# Refining a Minibinder Against an Immunoglobulin V-Set Domain

The starting design was a 63-residue minibinder set against the strands and adjoining loops of its target, an immunoglobulin V-set domain-containing protein from Osteoglossocephalai.

Target sequence: MVMLQAWYTPSLDISKNVVIWTFGTNKSTPVINFSSGKVGYGQNVFAKRVGFTAEMPSANLSIYINNTQESDSGRYACLVVVPGGEFISGQLSLNVKVPPSPPSAP

Starting design: PSEELRERMARLLVAMLEGEDVTKEYEELSPEERREFERFLRRAGFKNIYEPGKKPSLERLPQ

The two are predicted to dock like this:
Amino acid sequence: MVMLQAWYTPSLDISKNVVIWTFGTNKSTPVINFSSGKVGYGQNVFAKRVGFTAEMPSANLSIYINNTQESDSGRYACLVVVPGGEFISGQLSLNVKVPPSPPSAP
Amino acid sequence: PSEELRERMARLLVAMLEGEDVTKEYEELSPEERREFERFLRRAGFKNIYEPGKKPSLERLPQ
């Protein structure tokens, strides 16, 4: 399990803010989102392995990814859309190294 | 843009990211609202790719 940490300083009411996590630099692969009071997932390999670490809505946007693979390595973006307000965005990189498997013991 | 339009645009972005076909919802936007949506997407770091006969899709803008 790895954690991608993110948070922002909320202005007032965050219940209507939309939070979007994506993966990739050219094509945006959806990872997880919070919109209209609900957590949503992309139709991809992240859907079964990702979650928000805090109860949404929250100014703590951190997510966890279970069963990480080397293909999960790359650039992640987090975007907050404040209705009637600013966009808040950030990016971070994840480098997943798969350790060598030890020889199997019976 | 109105708060209602911004909420609609945010929902459209989420739907497009989840791979939903938003053609009907996109085509219901006026030309002015489509320009606002393209501006909204650019601020979020995206470009809308729309071709007749195909669903709208997203491309991430370079930094």

All structures and outcomes here were computed rather than measured, with each effect judged from a predicted interface.

Along the binder's first helix, Ala10 met target Val81, while Leu13, Val14 and Leu17 gathered around target Ile20. From the third helix, Phe40, Arg43 and Ala44 surrounded target Phe87. The binder's two strands brought Phe46 and Arg60 to target Thr22 and the loop after it.

Each design was made from, and compared with, the best one so far, called the parent.

## Design 1: A10T

Ala10, in the first helix, rested against target Val81. Replacing it with threonine was predicted to be advantageous, and the edit was kept.

Thr10 touched target Val18 instead, and binder Arg43 took over from Arg6 in hydrogen bonding to the backbone of target Gly85. The slightly larger, branched side chain probably reached hydrophobic surface that alanine could not.

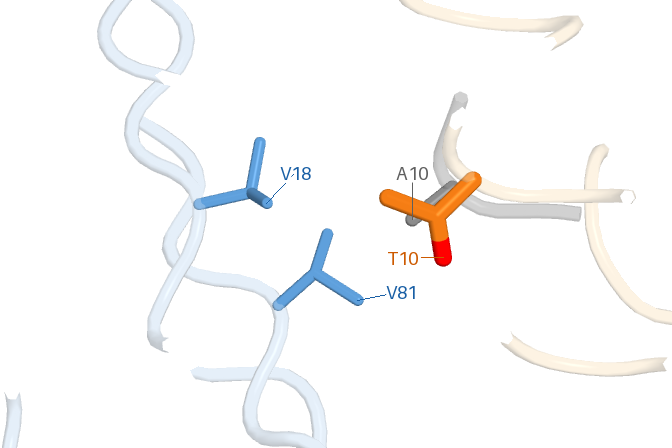
A10T beside target Val18 and Val81, with the old side chain gray, the new one orange and target residues blue. Dashes in these pictures mark polar contacts in a single prediction; the text counts only contacts that most of the models share.

## Design 2: V14I, E18R, F46W

In the parent, Val14 touched target Ser35, Glu18 hydrogen bonded to target Asn33, and Phe46 lay against target Thr22 and Ser28. Enlarging all three was predicted to be harmful.

The binder could not be placed reliably, so no contacts explained the result.

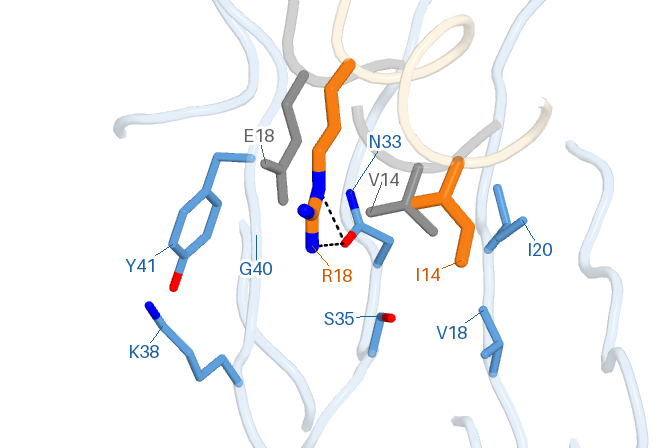
E18R and V14I near target Val18, Ile20, Asn33, Ser35 and Tyr41.

## Design 3: E18V, F40L, F46M

These edits removed the Glu18 carboxylate from target Asn33, the Phe40 ring from target Val81 and Phe87, and the Phe46 ring from target Thr22 and Ser28. Their predicted effect was damaging.

Val18 met target Ile20 and Asn33, but Leu40 only grazed target Phe87, as Met46 did target Ser28. Contacts along the first helix also shifted. Losing two broad aromatic surfaces may have loosened the fit.

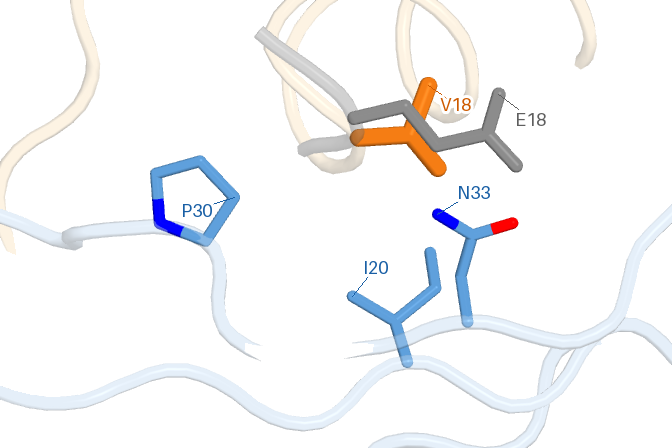
E18V near target Ile20, Pro30 and Asn33, with the old binder laid onto the new pose.

## Design 4: R8K, E18S, R60K

Arg8, in the first helix, had no lasting target contact. Glu18 hydrogen bonded to target Asn33, and Arg60 did so to target Thr22 while touching target Thr25. The combination was predicted to be harmful.

Ser18 merely brushed target Pro30, Asn33, Tyr41 and Gln43, and Leu17 lost target Pro30. Lys60 lay against target Asn26, their backbones hydrogen bonded. Serine may have been too short, though its effect was not isolated.

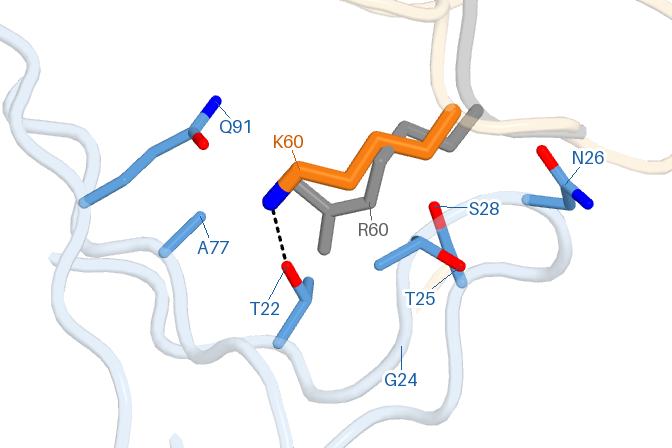
R60K beside target Thr22, Thr25, Asn26 and Ser28.

## Design 5: V22A

Binder Val22 sat in a loop with no persistent target contact. Trimming it to alanine was predicted to be damaging.

Ala22 also stayed off the target, so contacts offered no explanation. Valine might have supported the binder's own fold.

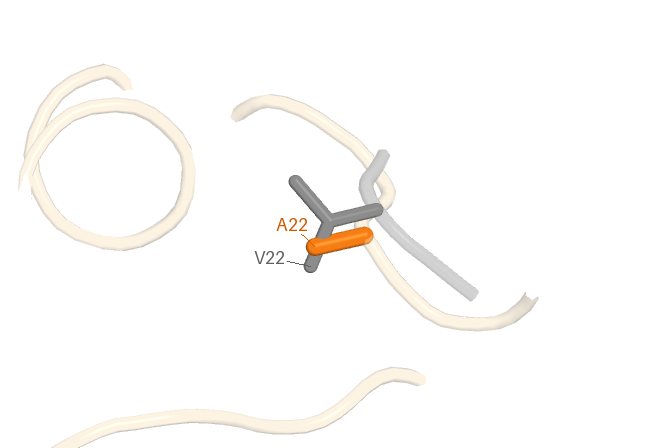
V22A, with no target residue near enough to draw.

## Design 6: R6Y

Arg6, early in the first helix, leaned on target Gly84. Tyrosine was predicted to be tolerated, leaving the outcome essentially unchanged, and the parent was retained.

Tyr6 covered target Gly84 and Gly85. Glycines leave their backbone exposed, and either a flat ring or an arginine could apparently lie against it.

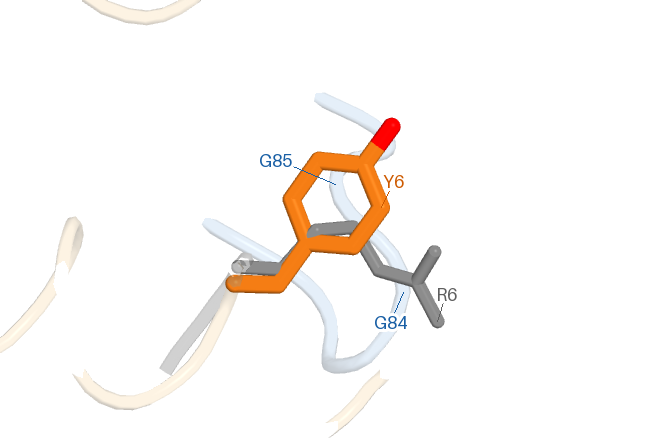
R6Y beside target Gly84 and Gly85.

## Design 7: L17V, E18M, F46Y

Leu17 touched target Ile20 and Pro30, Glu18 held its hydrogen bond to target Asn33, and Phe46 met target Thr22 and Ser28. Together these edits were predicted to be highly advantageous, and all entered the parent.

Val17 stayed on target Ile20, Met18 settled against target Pro30 and Tyr41, and Tyr46 only skimmed the old partners of Phe46. Thr10 gained target Val81, and Val14 gained target Ile20. Flexible, nonpolar methionine suits proline and tyrosine rings, and the smaller valine may have let the helix sit closer, but no single edit could be credited.

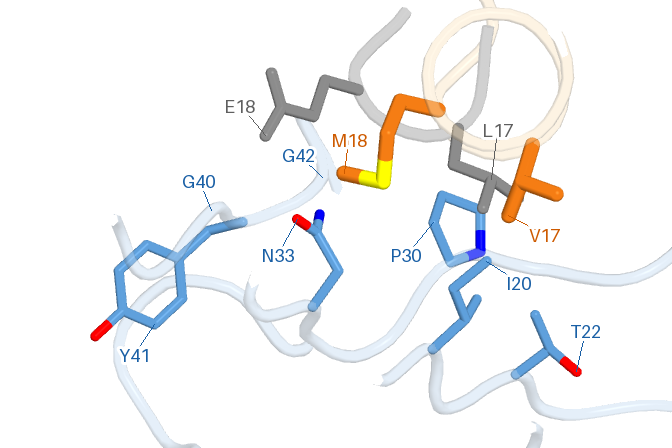
E18M and L17V among target Ile20, Pro30, Asn33 and Tyr41.

## Design 8: G19E, E32S, E36D

Gly19 lay in the loop after the first helix, and Glu32 and Glu36 in the third helix; none steadily touched the target. This set was predicted to be helpful and was carried forward.

Glu19 reached target Pro30 and Met18 added target Asn33, while Ser32 and Asp36 stayed off the interface. A side chain at position 19 plausibly extended the contact patch, although the other edits may have contributed.

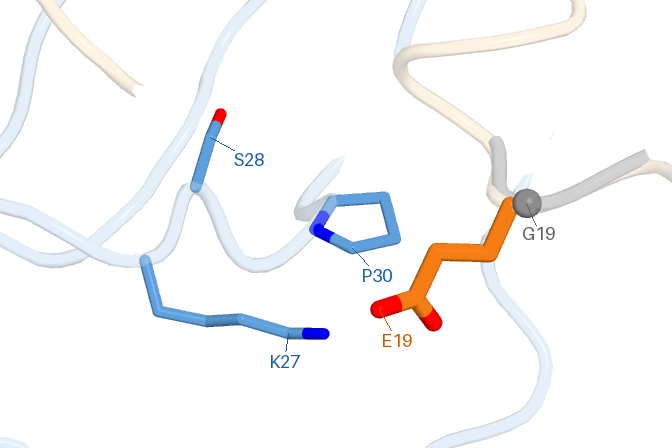
G19E near target Lys27, Ser28 and Pro30.

## Design 9: T10F, V17Y, A44Q

Three compact residues grew: Thr10 on target Val18 and Val81, Val17 on target Ile20, and Ala44 on target Phe87. The result was predicted to be severely damaging.

No dependable binding arrangement emerged. Crowding was a plausible cause, but there were no contacts to confirm it.

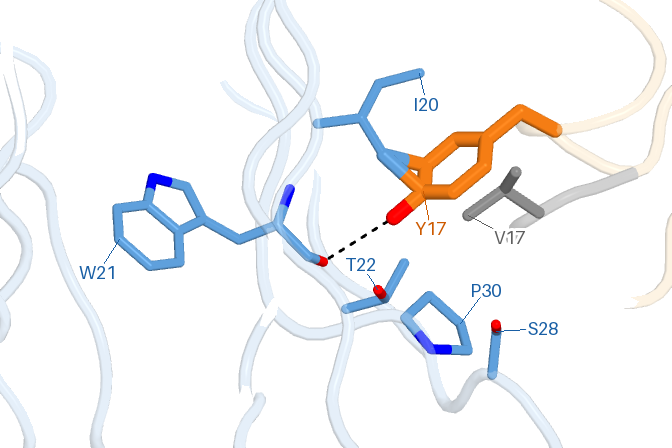
V17Y near target Ile20, Thr22, Ser28 and Pro30.

## Design 10: V14I

Val14 contacted target Ile20 and Ser35. Isoleucine, longer by one carbon, was predicted to be harmful.

Ile14 lost both partners and met target Val18 instead. Because this edit stood alone, it suggested that the site had little spare room, even for a conservative substitution.

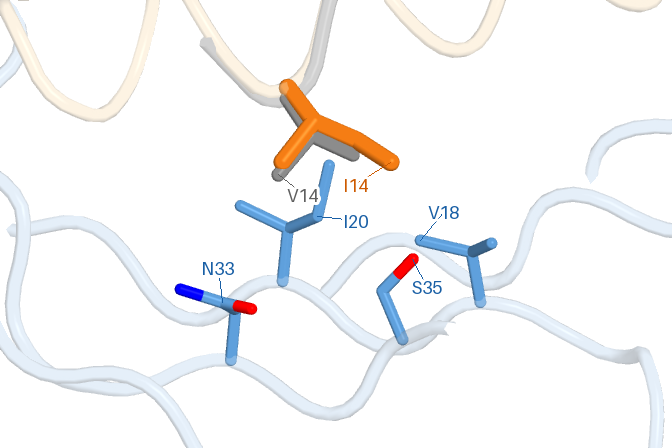
V14I among target Val18, Ile20, Asn33 and Ser35.

## Design 11: L5F, A44L, R60K

Leu5, in the first helix, lay off the interface, and Ala44 touched target Phe87. Arg60 rested along target Thr25 and Asn26, hydrogen bonding to target Thr22 and the backbones of target Gly24 and Asn26. In prediction, these edits were very harmful.

Phe5 made no stable contact. Lys60 kept the bonds to target Thr22 and Asn26 and touched target Ser28, but lost target Gly24. Leu44 reached target Leu79 and Phe87, while Phe40 lost that same ring and Arg6 lost its bond to target Pro83. Leucine may have displaced its neighbour, trading one contact for another.

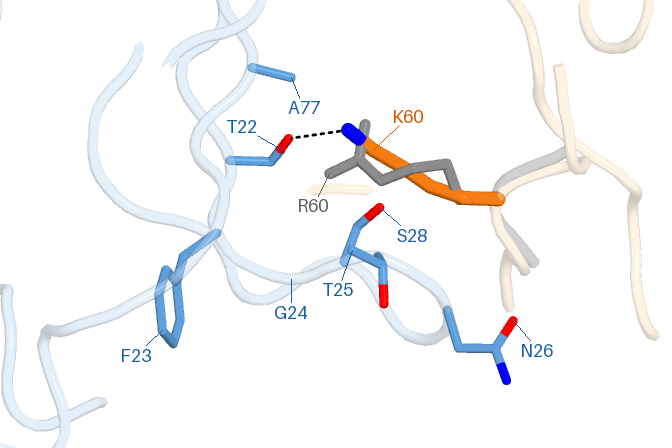
R60K beside target Thr22, Gly24, Asn26 and Ser28.

## Design 12: L13W, E19M, Q63Y

Leu13 sat against target Ile20, Glu19 touched target Pro30, and the terminal Gln63 grazed target Gln91. Changing all three was predicted to be strongly damaging.

Met19 and Tyr63 kept their predecessors' contacts, and Trp13 spanned target Ile20, Leu79 and Val81. However, Thr10 lost target Val81, and Arg6 and Arg60 lost bonds to the backbones of target Pro83 and Gly24, respectively. The bulky indole possibly wedged the helix out of position.

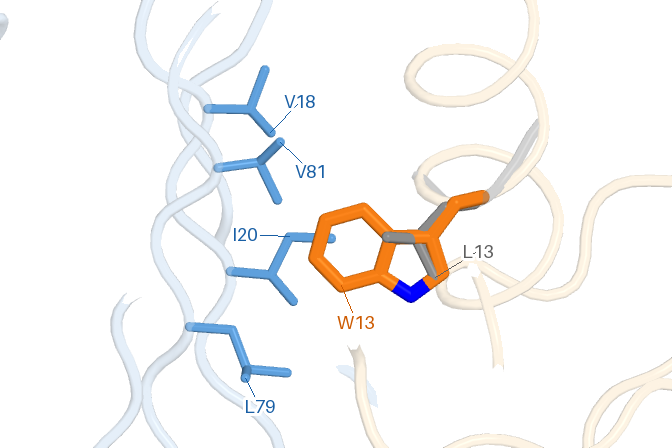
L13W among target Val18, Ile20, Leu79 and Val81.

## Design 13: V14I, A44R, R60Y

Val14 met target Ile20 and Ser35, Ala44 faced target Phe87, and Arg60 hydrogen bonded to target Thr22 and the following loop. This design's edits were predicted to be very harmful.

The binder's placement was too uncertain to interpret. V14I had been unfavorable alone, and the larger setback suggested an added cost from one or both of the other edits.

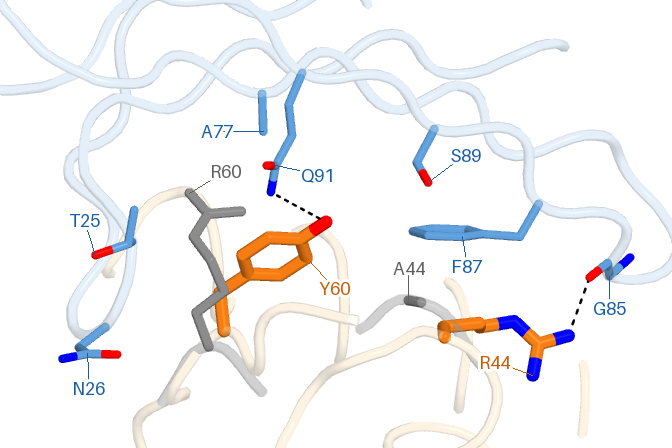
R60Y and A44R near target Thr25, Asn26, Phe87 and Gln91.

## Design 14: E20R, N48L, L58V

Binder Glu20 in a loop, Asn48 in the first strand and Leu58 in the second all lacked steady target contacts. Replacing them was predicted to be advantageous, and this design became the parent.

The new residues also stayed off the target. Arg60 gained target Ser28, gave up its bond to target Gly24 and its packing against target Thr25 and Asn26, but kept its backbone pairing. These contacts did not explain the gain; an effect on the binder's own strands was possible.

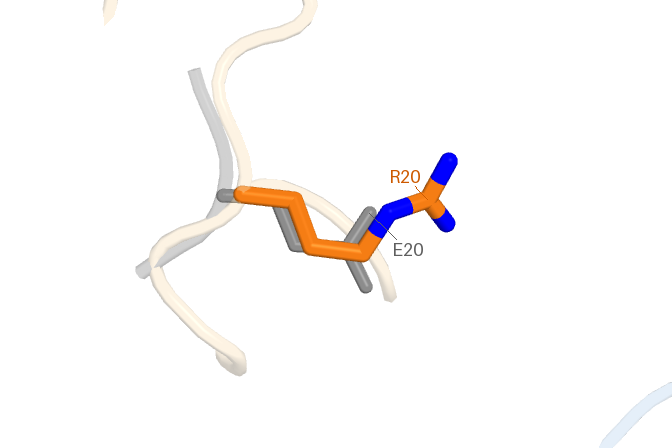
E20R, with no target residue within drawing distance.

## Design 15: V14I, F40M, R60F

Val14 touched target Ile20 and Ser35, and Phe40 met target Phe87. Arg60 lay on target Ser28 and paired backbones with target Asn26. The predicted effect of the edits was severely damaging.

No trustworthy pose was found. Losing ring-to-ring packing or the arginine may have compounded the cost of Ile14.

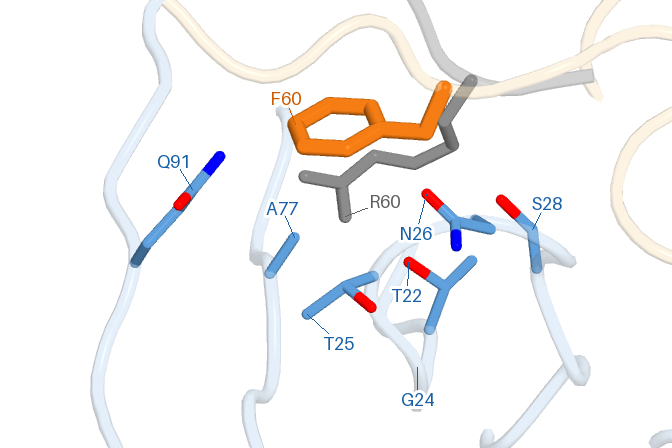
R60F near target Thr22, Asn26, Ser28 and Ala77.

## Design 16: R6E, T10E, V14K

Arg6 touched target Gly84 and hydrogen bonded to the backbone of target Pro83. Thr10 covered target Val18 and Val81, and Val14 target Ile20 and Ser35. These charge changes were predicted to be highly harmful.

Glu6 retained only target Gly84, and Glu10 only target Val81. Lys14 kept both partners and hydrogen bonded to target Ser35, but Leu13 lost target Ile20 and Arg60 lost target Ser28. The new bond probably could not repay the cost of placing charges against nonpolar surface.

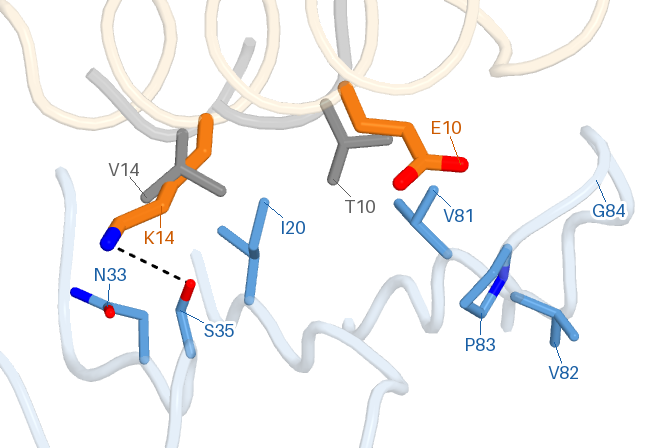
V14K and T10E near target Ile20, Ser35, Val81 and Pro83.

## Design 17: V17F, M18Y, Q63T

Val17 contacted target Ile20, Met18 spanned target Pro30, Asn33 and Tyr41, and Gln63 touched target Gln91. The combination was predicted to be strongly damaging.

Phe17 added target Thr22 and Ser28, and Tyr18 added target Gly42 and a hydrogen bond to target Asn33. Meanwhile Thr63 left the interface, Leu13 lost target Ile20, and Val14 lost target Ser35. The rings may have won local contacts at the expense of the whole helix's fit.

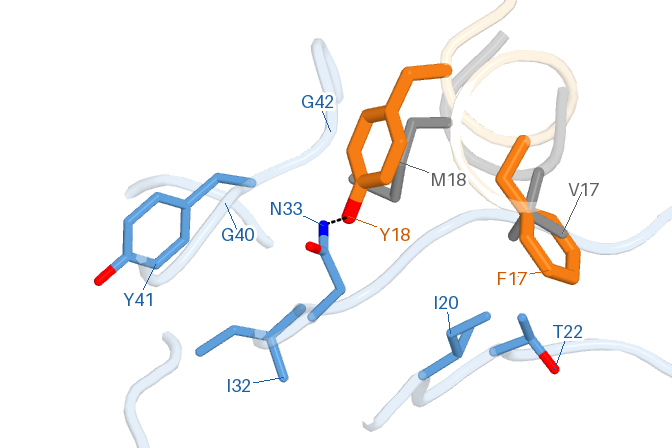
M18Y and V17F among target Ile20, Thr22, Asn33, Tyr41 and Gly42.

## What this target wants from a binder

Design 14 was the best overall, with a predicted interface far better than the starting one. It carried A10T, L17V, E18M, G19E, E20R, E32S, E36D, F46Y, N48L and L58V.

Final design: PSEELRERMTRLLVAMVMERDVTKEYEELSPSERRDFERFLRRAGYKLIYEPGKKPSVERLPQ

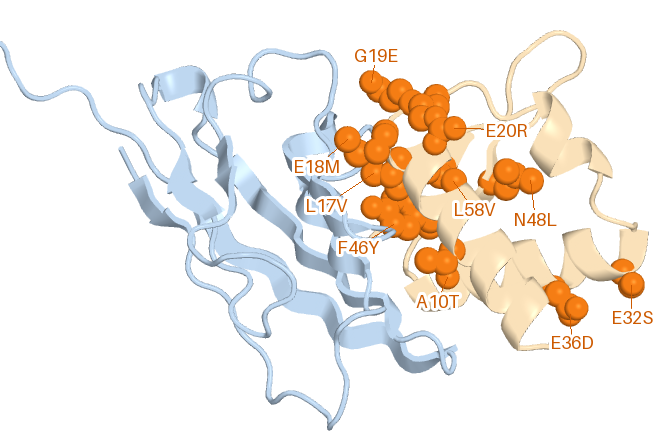
The final complex, with the target pale blue, the binder pale orange and side chains that differ from the start as orange spheres.

The predictions favored modest, uncharged side chains along the first helix: threonine at position 10 for target Val18 and Val81, and leucine at 13 with valines at 14 and 17 around target Ile20. Further along, they favored the combinations that brought flexible Met18 to target Pro30, Asn33 and Tyr41, and Glu19 to target Pro30. Position 6 accepted arginine or tyrosine against target Gly84.

The favored designs also kept aromatic Phe40, long Arg43 and small Ala44 around target Phe87, and Arg60 beside target Asn26. Every replacement at 40, 44 or 60 fared worse, though always alongside other edits.

The predictions argued against isoleucine at 14 and alanine at binder position 22, each tested alone. With less certainty, they disfavored large rings at 10, 13 and 17, bulk at 44, and charges at 10 and 14. Above all, they appeared to favor side chains that filled their own site without unseating their neighbours.